Single replacements in a minibinder against bacterial inosine-5'-monophosphate dehydrogenase

The target is bacterial inosine-5'-monophosphate dehydrogenase.

Target sequence: MKIVRQLLESKGNSILAVTPDTCVYDALVIMAEKHVGALLVMEGDRLVGIFSERDYAREIALKGKTSRDTPISAAMTPQHCLITVTLNDTVESCMNLISDKRIRHLPVLDDGRVVGVLSIGDLVKETIAHQRFLIDQLESYIKS

Starting binder sequence: MSELERALARFMRLKRAHYRVGDQKLVISQGGGQDDKDDSLDEENMRIFKQILETFAKIKALSQ

Backbone model:
Amino acid sequence: MKIVRQLLESKGNSILAVTPDTCVYDALVIMAEKHVGALLVMEGDRLVGIFSERDYAREIALKGKTSRDTPISAAMTPQHCLITVTLNDTVESCMNLISDKRIRHLPVLDDGRVVGVLSIGDLVKETIAHQRFLIDQLESYIKS
Amino acid sequence: MSELERALARFMRLKRAHYRVGDQKLVISQGGGQDDKDDSLDEENMRIFKQILETFAKIKALSQ
């Protein structure tokens, strides 16, 4: 089973981020153009939150706010509420966190700095690939 | 049909079922949504995988 470091190396670790003062509308434009469901919110290289389509629905749309008049810091999931992982965590433990906490993105920290982000899709894809590899090995053993 | 032959057939059926469930999960994850259907597929995936391991252990035992 891969660890987070290996998964980031294979998928890439480009980071899409905005500042806390970015308005929600501009963040939504970035998410649409880049085809992503979430953005990191950062001050310099420090993670201060995550803004997702879920946050928009819950904090803006359902509350009757306007995306142009609301800074992302007022709608995001702040850093102290975030669950993060490290490069040495296993894909299995990340899957357990996502399942248990019903979260969709896991920022990866190394020495307090963001080095990547894992999505549900990244983790599911890796888990299925690992299980298929094992099943194929068992079949090969049976047929040898 | 012998017990070994039945276990071998069951292993192959479980493998196909596991691939089918995995393919369904991959389609859902690429669509970006996760809901109660996703949780049901995760439970089914783990159940089938466990059954594959159990059937393999039985095949090994019957082959000795």

Nothing here has been tested in an experiment, and all structures and effects on binding are computational predictions.

The first design carries K25L, in the binder's first helix, and is predicted to improve binding. Lys25 lies against the target's Val124 and Ile128, a nonpolar surface that offers its charge no partner. Leu25 only grazes these residues, while new contacts appear elsewhere, between binder Leu8 and target Ile142 and between binder Ser29 and target Val124. The gain may therefore come from removing a charge beside a hydrophobic patch, or from a small shift in how the helix sits. This design becomes the baseline.

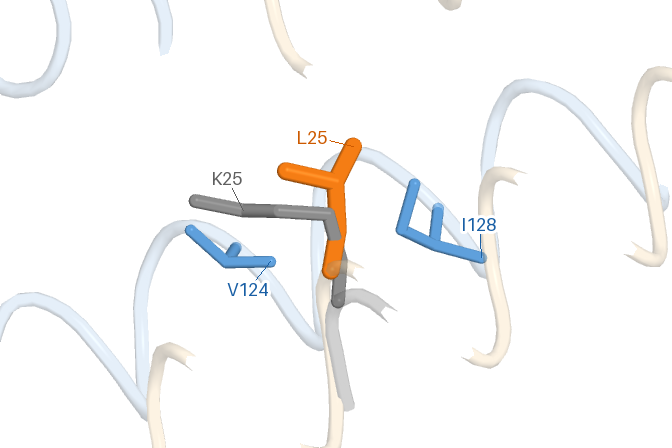
K25L beside target Val124 and Ile128, with the old side chain in gray, the new one in orange and the target's residues in blue. Here and below, any dashes link polar atoms that lie close in one sampled model; the discussion ignores those that don't recur across predictions.

L8F, near the start of the same helix, is predicted to be neutral. Leu8 rests on target Ile142, and the larger phenylalanine keeps that contact and also reaches target Lys143. Covering more of this end of the target helix appears to add little, so leucine stays.

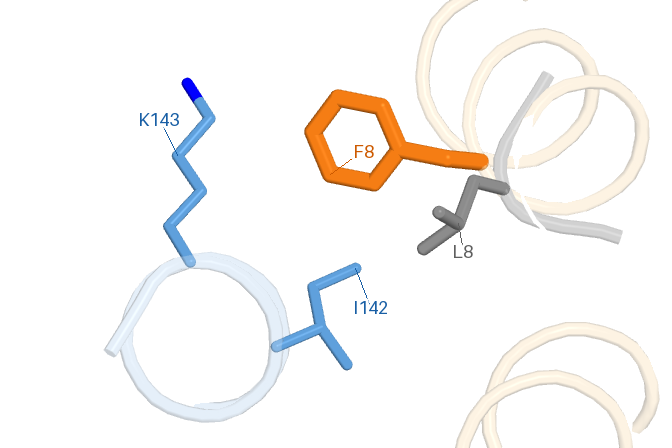
L8F with target Ile142 and Lys143.

With K15I, in the middle of the first helix, computed binding goes down sharply. Lys15 lays its hydrocarbon stem against the target's Ile135 and Glu139 and forms salt bridges with Asp136 and Glu139. Isoleucine is shorter, branched and uncharged, so it cannot pair with these acidic residues, which is the likely cause of the loss. The variant cannot be placed reliably on the target, leaving its own contacts unknown. The baseline keeps Lys15.

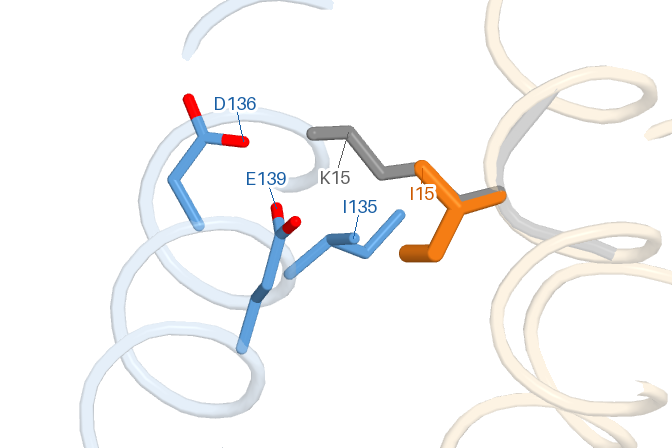
K15I superimposed on the baseline's pose, with target Ile135, Asp136 and Glu139.

L26M leaves computed binding essentially unchanged. Leu26, late in the first helix, touches the target's Val124, Lys125 and Ile128. The more flexible methionine holds on to Lys125 and Ile128 but not Val124, and binder Leu8 loses touch with target Ile142. Either nonpolar side chain seems adequate here, and the replacement is not kept.

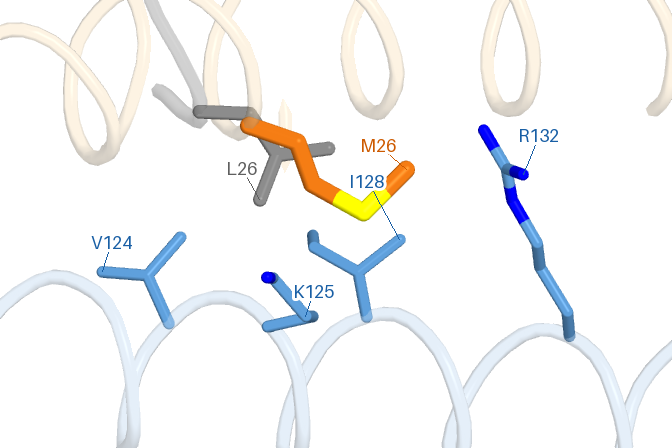
L26M among target Val124, Lys125, Ile128 and Arg132.

In the loop between the binder's helices, Q34D is predicted to have no appreciable effect. Gln34 makes only glancing contact with target Arg104, and the same is true of Asp34. An acid could in principle pair with the arginine, but no salt bridge forms. The baseline stands.

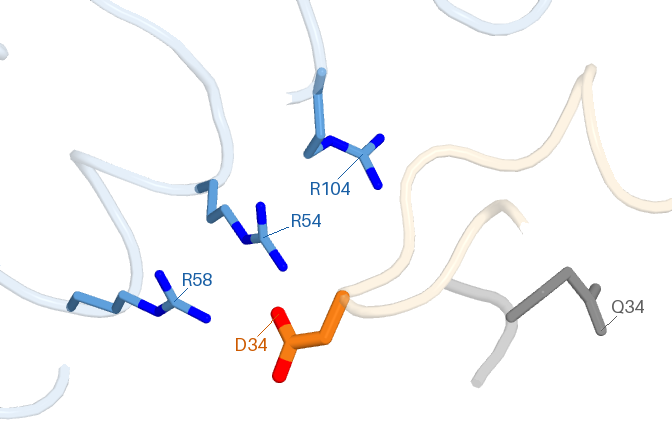
Q34D, with the earlier binder superimposed on the new pose, near target Arg54, Arg58 and Arg104.

D42I, in the second helix, is predicted to be beneficial. Asp42 has no stable contact with the target, whereas Ile42 settles against the target's Met95 and Ile120. A carboxylate is costly to bury beside such residues, and a branched hydrocarbon can shield them from water. Nearby parts of the binder also engage: Met46 meets target Met95, and Asp35 and Asp39 form salt bridges with target Arg54 and Arg104, respectively. The improvement plausibly reflects both the new hydrophobic contact and this wider engagement. D42I joins K25L in the baseline.

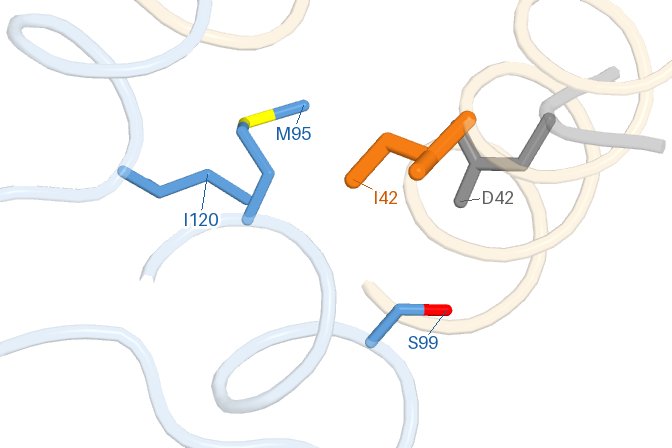
D42I with target Met95, Ser99 and Ile120.

Computed binding holds steady with D23I. Asp23, in the first helix, forms a salt bridge with target Arg132, a residue that isoleucine scarcely reaches. The design also loses the hydrogen bond from binder Tyr19 to target Asp136 and the salt bridge from binder Asp35 to target Arg54, while binder Leu25 gains contact with target Ile128. These polar links may be worth little, or the added packing may offset them. Asp23 is retained.

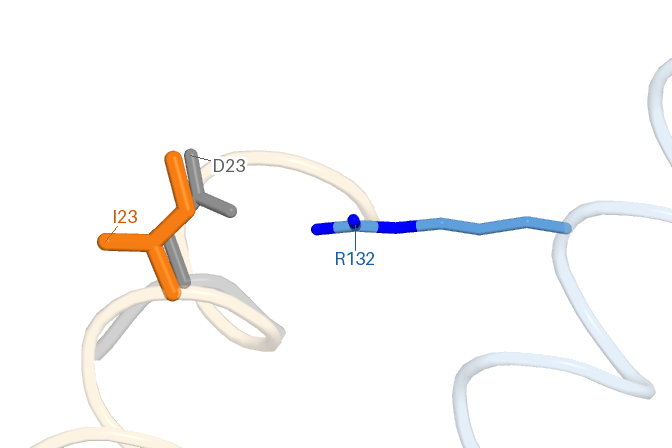
D23I next to target Arg132.

The prediction for D38E, early in the second helix, is neutral. Asp38 only brushes target Arg104. Glutamate, longer by a methylene group, forms a salt bridge with it and lies against target Ile120, and binder Leu25 picks up target Ile128. The added contacts do not explain the lack of benefit, and the replacement is not carried forward.

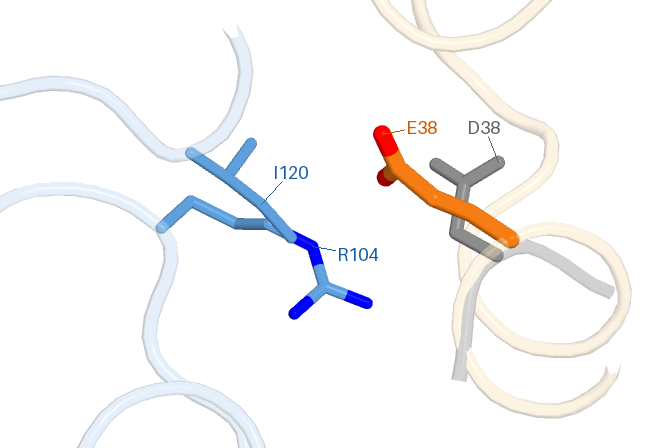
D38E with target Arg104 and Ile120.

F49V is predicted neither to improve nor to impair binding. From the middle of the second helix, Phe49 spans the target's Gln131, Leu134 and Ile135, whereas the smaller valine reaches only Gln131. The ring appears dispensable, perhaps because other binder residues, including Ile52, still cover target Ile135. The baseline is unchanged.

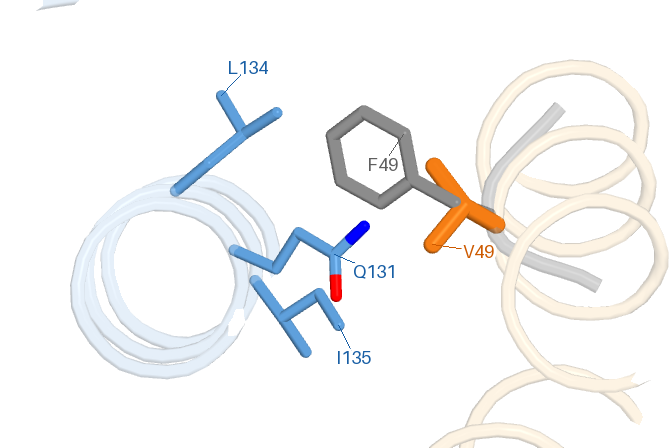
F49V facing target Gln131, Leu134 and Ile135.

Computed binding goes up with D39F, near the start of the second helix. Asp39 forms salt bridges with Arg102 and Arg104 in a target loop. Phenylalanine gives these up and instead lies against both arginines and the target's Ile103 and Ile120. Arginine has a long aliphatic stem and a flat charged head, both good partners for an aromatic ring, so this site probably rewards burial more than charge pairing. Binder Glu43 now forms a salt bridge with target Arg102, which may make up for part of what is lost. Binder Ile28 also gains target Ile120, and target Val124 exchanges its contact with binder Ser29 for one with Ile42. D39F is added to the baseline.

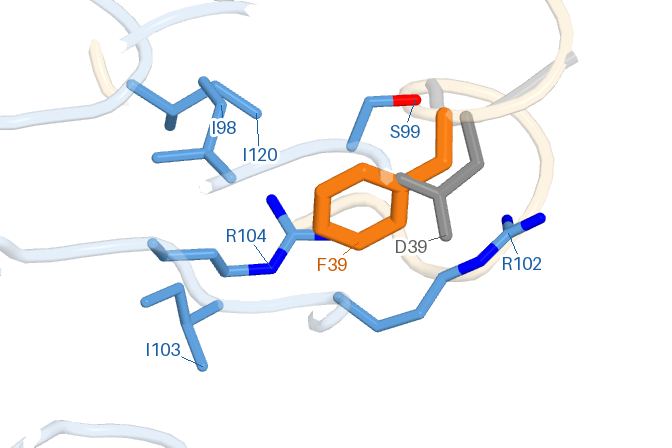
D39F among target Ile98, Ser99, Arg102, Ile103, Arg104 and Ile120.

On this baseline, F49N is predicted to be neutral. Like valine before it, asparagine keeps the contact with target Gln131 and gives up Leu134 and Ile135. Elsewhere, binder Leu26, Ser29 and Asp38 gain contacts with target Lys125, Val124 and Ile120, respectively, and binder Ile28 leaves Ile120. Since small polar and nonpolar residues are both tolerated, position 49 seems to contribute less than its contacts suggest. Phe49 remains.

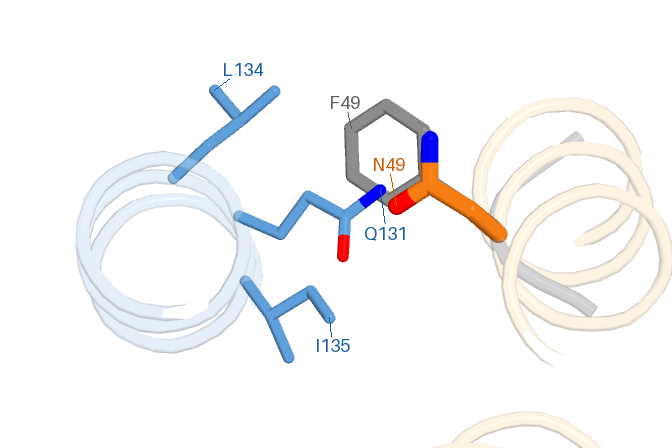
F49N with target Gln131, Leu134 and Ile135.

L53Y, a turn further along the second helix, makes no clear difference to computed binding. Leu53 sits at the fringe of the target's Leu134 and Leu138, and the longer tyrosine makes fuller contact with Leu138. Binder Leu26, Ser29 and Ile28 change contacts just as they do with F49N, which suggests that these distant shifts are not specific to either replacement. Leucine is kept.

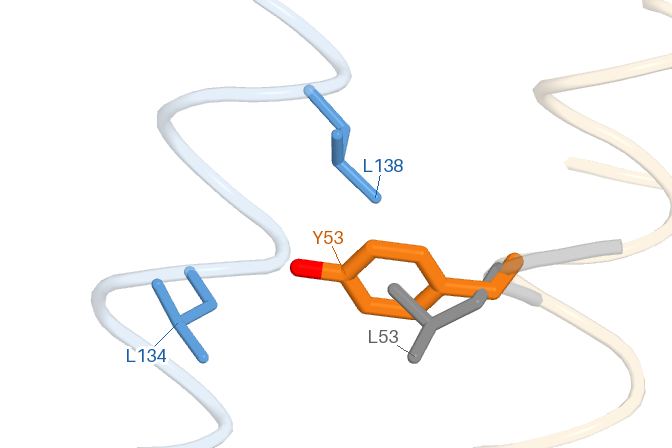
L53Y beside target Leu134 and Leu138.

The design with F56T is predicted to bind about as well as the baseline. Phe56, late in the second helix, covers the target's Leu138, Tyr141 and Ile142, and threonine retains only Leu138. The contacts do not show why losing this much hydrophobic packing costs so little, although binder Ile59 and Lys60 still reach that end of the target helix. The replacement is not adopted.

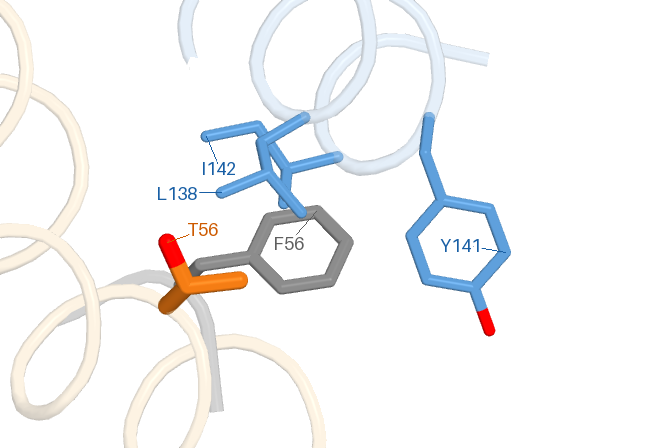
F56T with target Leu138, Tyr141 and Ile142.

Y19H, in the first helix, is neutral in the prediction. Tyr19 rests against target Arg132, shares a backbone hydrogen bond with it, and also hydrogen-bonds to target Asp136. Histidine preserves the interactions with Arg132 but loses the bond to Asp136. As with D23I, that bond appears expendable, possibly because water can take its place. Tyr19 stays in the baseline.

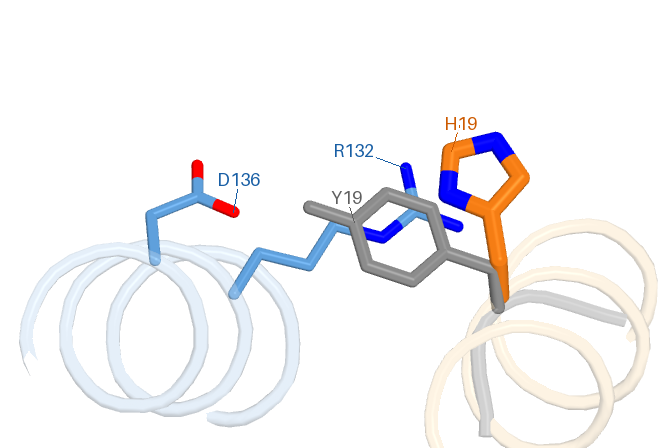
Y19H near target Arg132 and Asp136.

With D23T, computed binding stays level. Threonine trades the salt bridge between binder Asp23 and target Arg132 for a hydrogen bond. Among the accompanying shifts, binder Leu26 gains the target's Val124 and Lys125, and binder Tyr19 loses its bond to target Asp136. Acidic, polar and hydrophobic residues all fare alike at position 23, so its charge is probably unimportant. The baseline keeps aspartate.

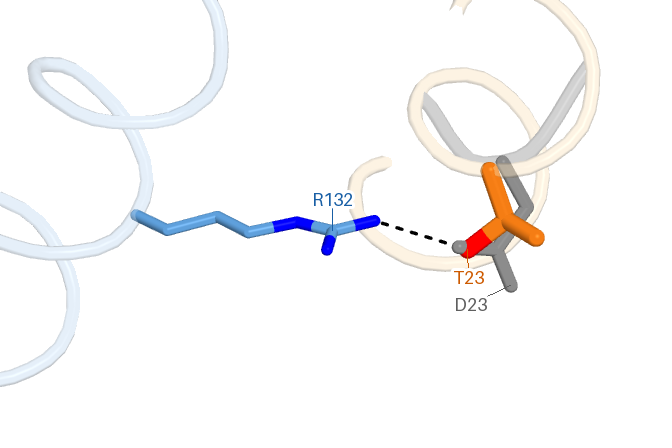
D23T with target Arg132.

N45I, in the second helix, has no evident effect on predicted binding. Asn45 hydrogen-bonds to target Gln131, whereas isoleucine leans on target Ile128. Binder Leu25 also gains Ile128, and binder His18 no longer packs against target Gln131, among other small changes. The polar interaction and the nonpolar one may be of similar value, and the replacement is set aside.

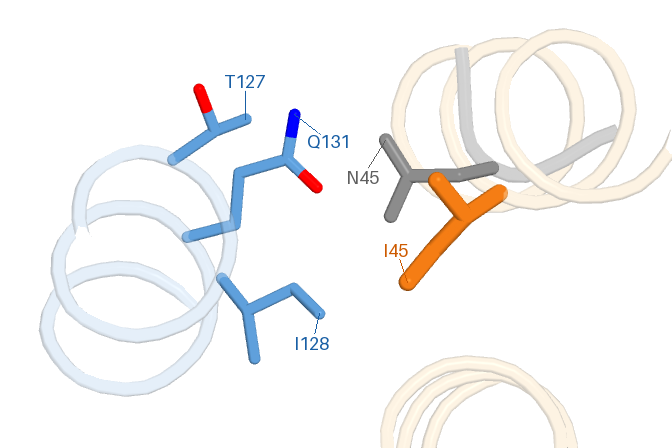
N45I among target Thr127, Ile128 and Gln131.

I52L is predicted to be neutral. Both isomers reach from the second helix to target Ile135, presenting a similar amount of hydrocarbon with different branching. Apart from the recurring shifts around binder Leu26, Ile28 and Ser29, the interface is much the same, and Ile52 is retained.

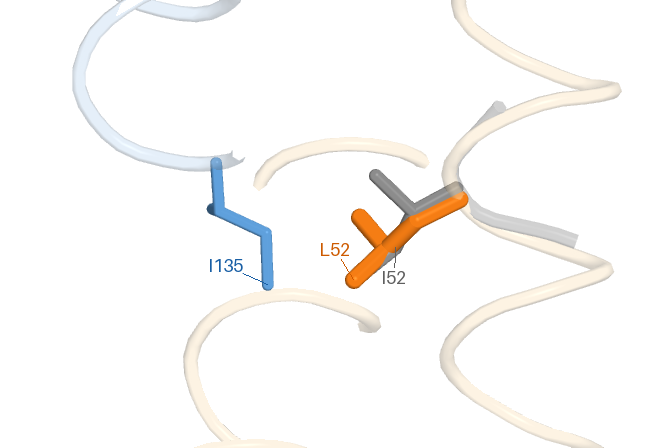
I52L against target Ile135.

M46H, also in the second helix, leaves computed binding about where it is. Met46 lies on the target's Met95 and Asn96, while the shorter, more polar histidine finds no lasting contact. The same shifts recur at binder positions 26, 28 and 29, and binder Asp38 gains target Ile120. Methionine may add little because binder Ile42 already covers target Met95. The baseline does not change.

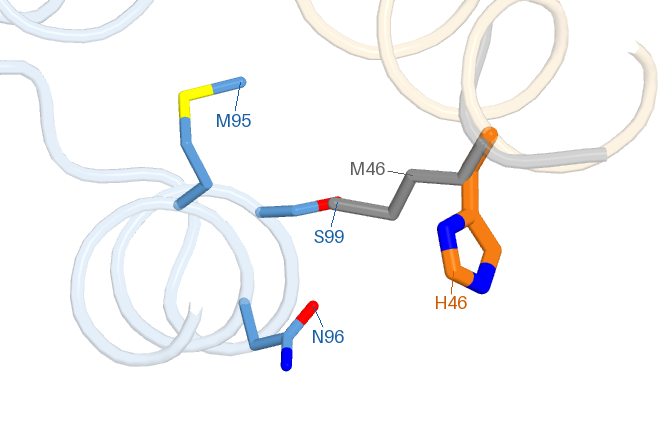
M46H with target Met95, Asn96 and Ser99.

The best design overall is K25L+D39F+D42I. Its computed binding is far better than that of the starting binder, and its interface is predicted with confidence.

Final binder sequence: MSELERALARFMRLKRAHYRVGDQLLVISQGGGQDDKDFSLIEENMRIFKQILETFAKIKALSQ

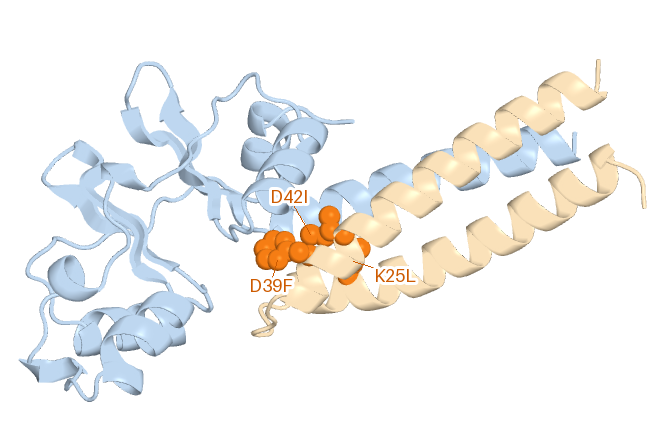
The whole final complex, with the target in pale blue, the binder in pale orange and the side chains of K25L+D39F+D42I as orange spheres.

The predictions favor a binder that brings hydrophobic side chains to the target surface formed by Met95, Ile103, Ile120 and Val124. On the binder, this means an aromatic ring at position 39, lying against the target's Arg102 to Arg104 loop, a branched aliphatic residue at position 42, and leucine in preference to lysine at position 25. The original charged residues are less favorable at all three positions, even where they form salt bridges. At binder position 15 the preference is reversed: the predictions favor lysine, whose long, positively charged side chain meets the target's Asp136 and Glu139, and they strongly disfavor isoleucine.

The other positions examined are more permissive. Binder positions 19, 23, 45, 46, 49 and 56 each tolerate the loss or exchange of contacts, although these replacements are modelled only one at a time, and positions 26 and 52 accept a similar nonpolar residue. Larger side chains at positions 8, 38 and 53 add contacts without a predicted gain. What the predictions advise against is leaving charged residues against the target's hydrophobic patch, or giving up the lysine that faces its acidic pair.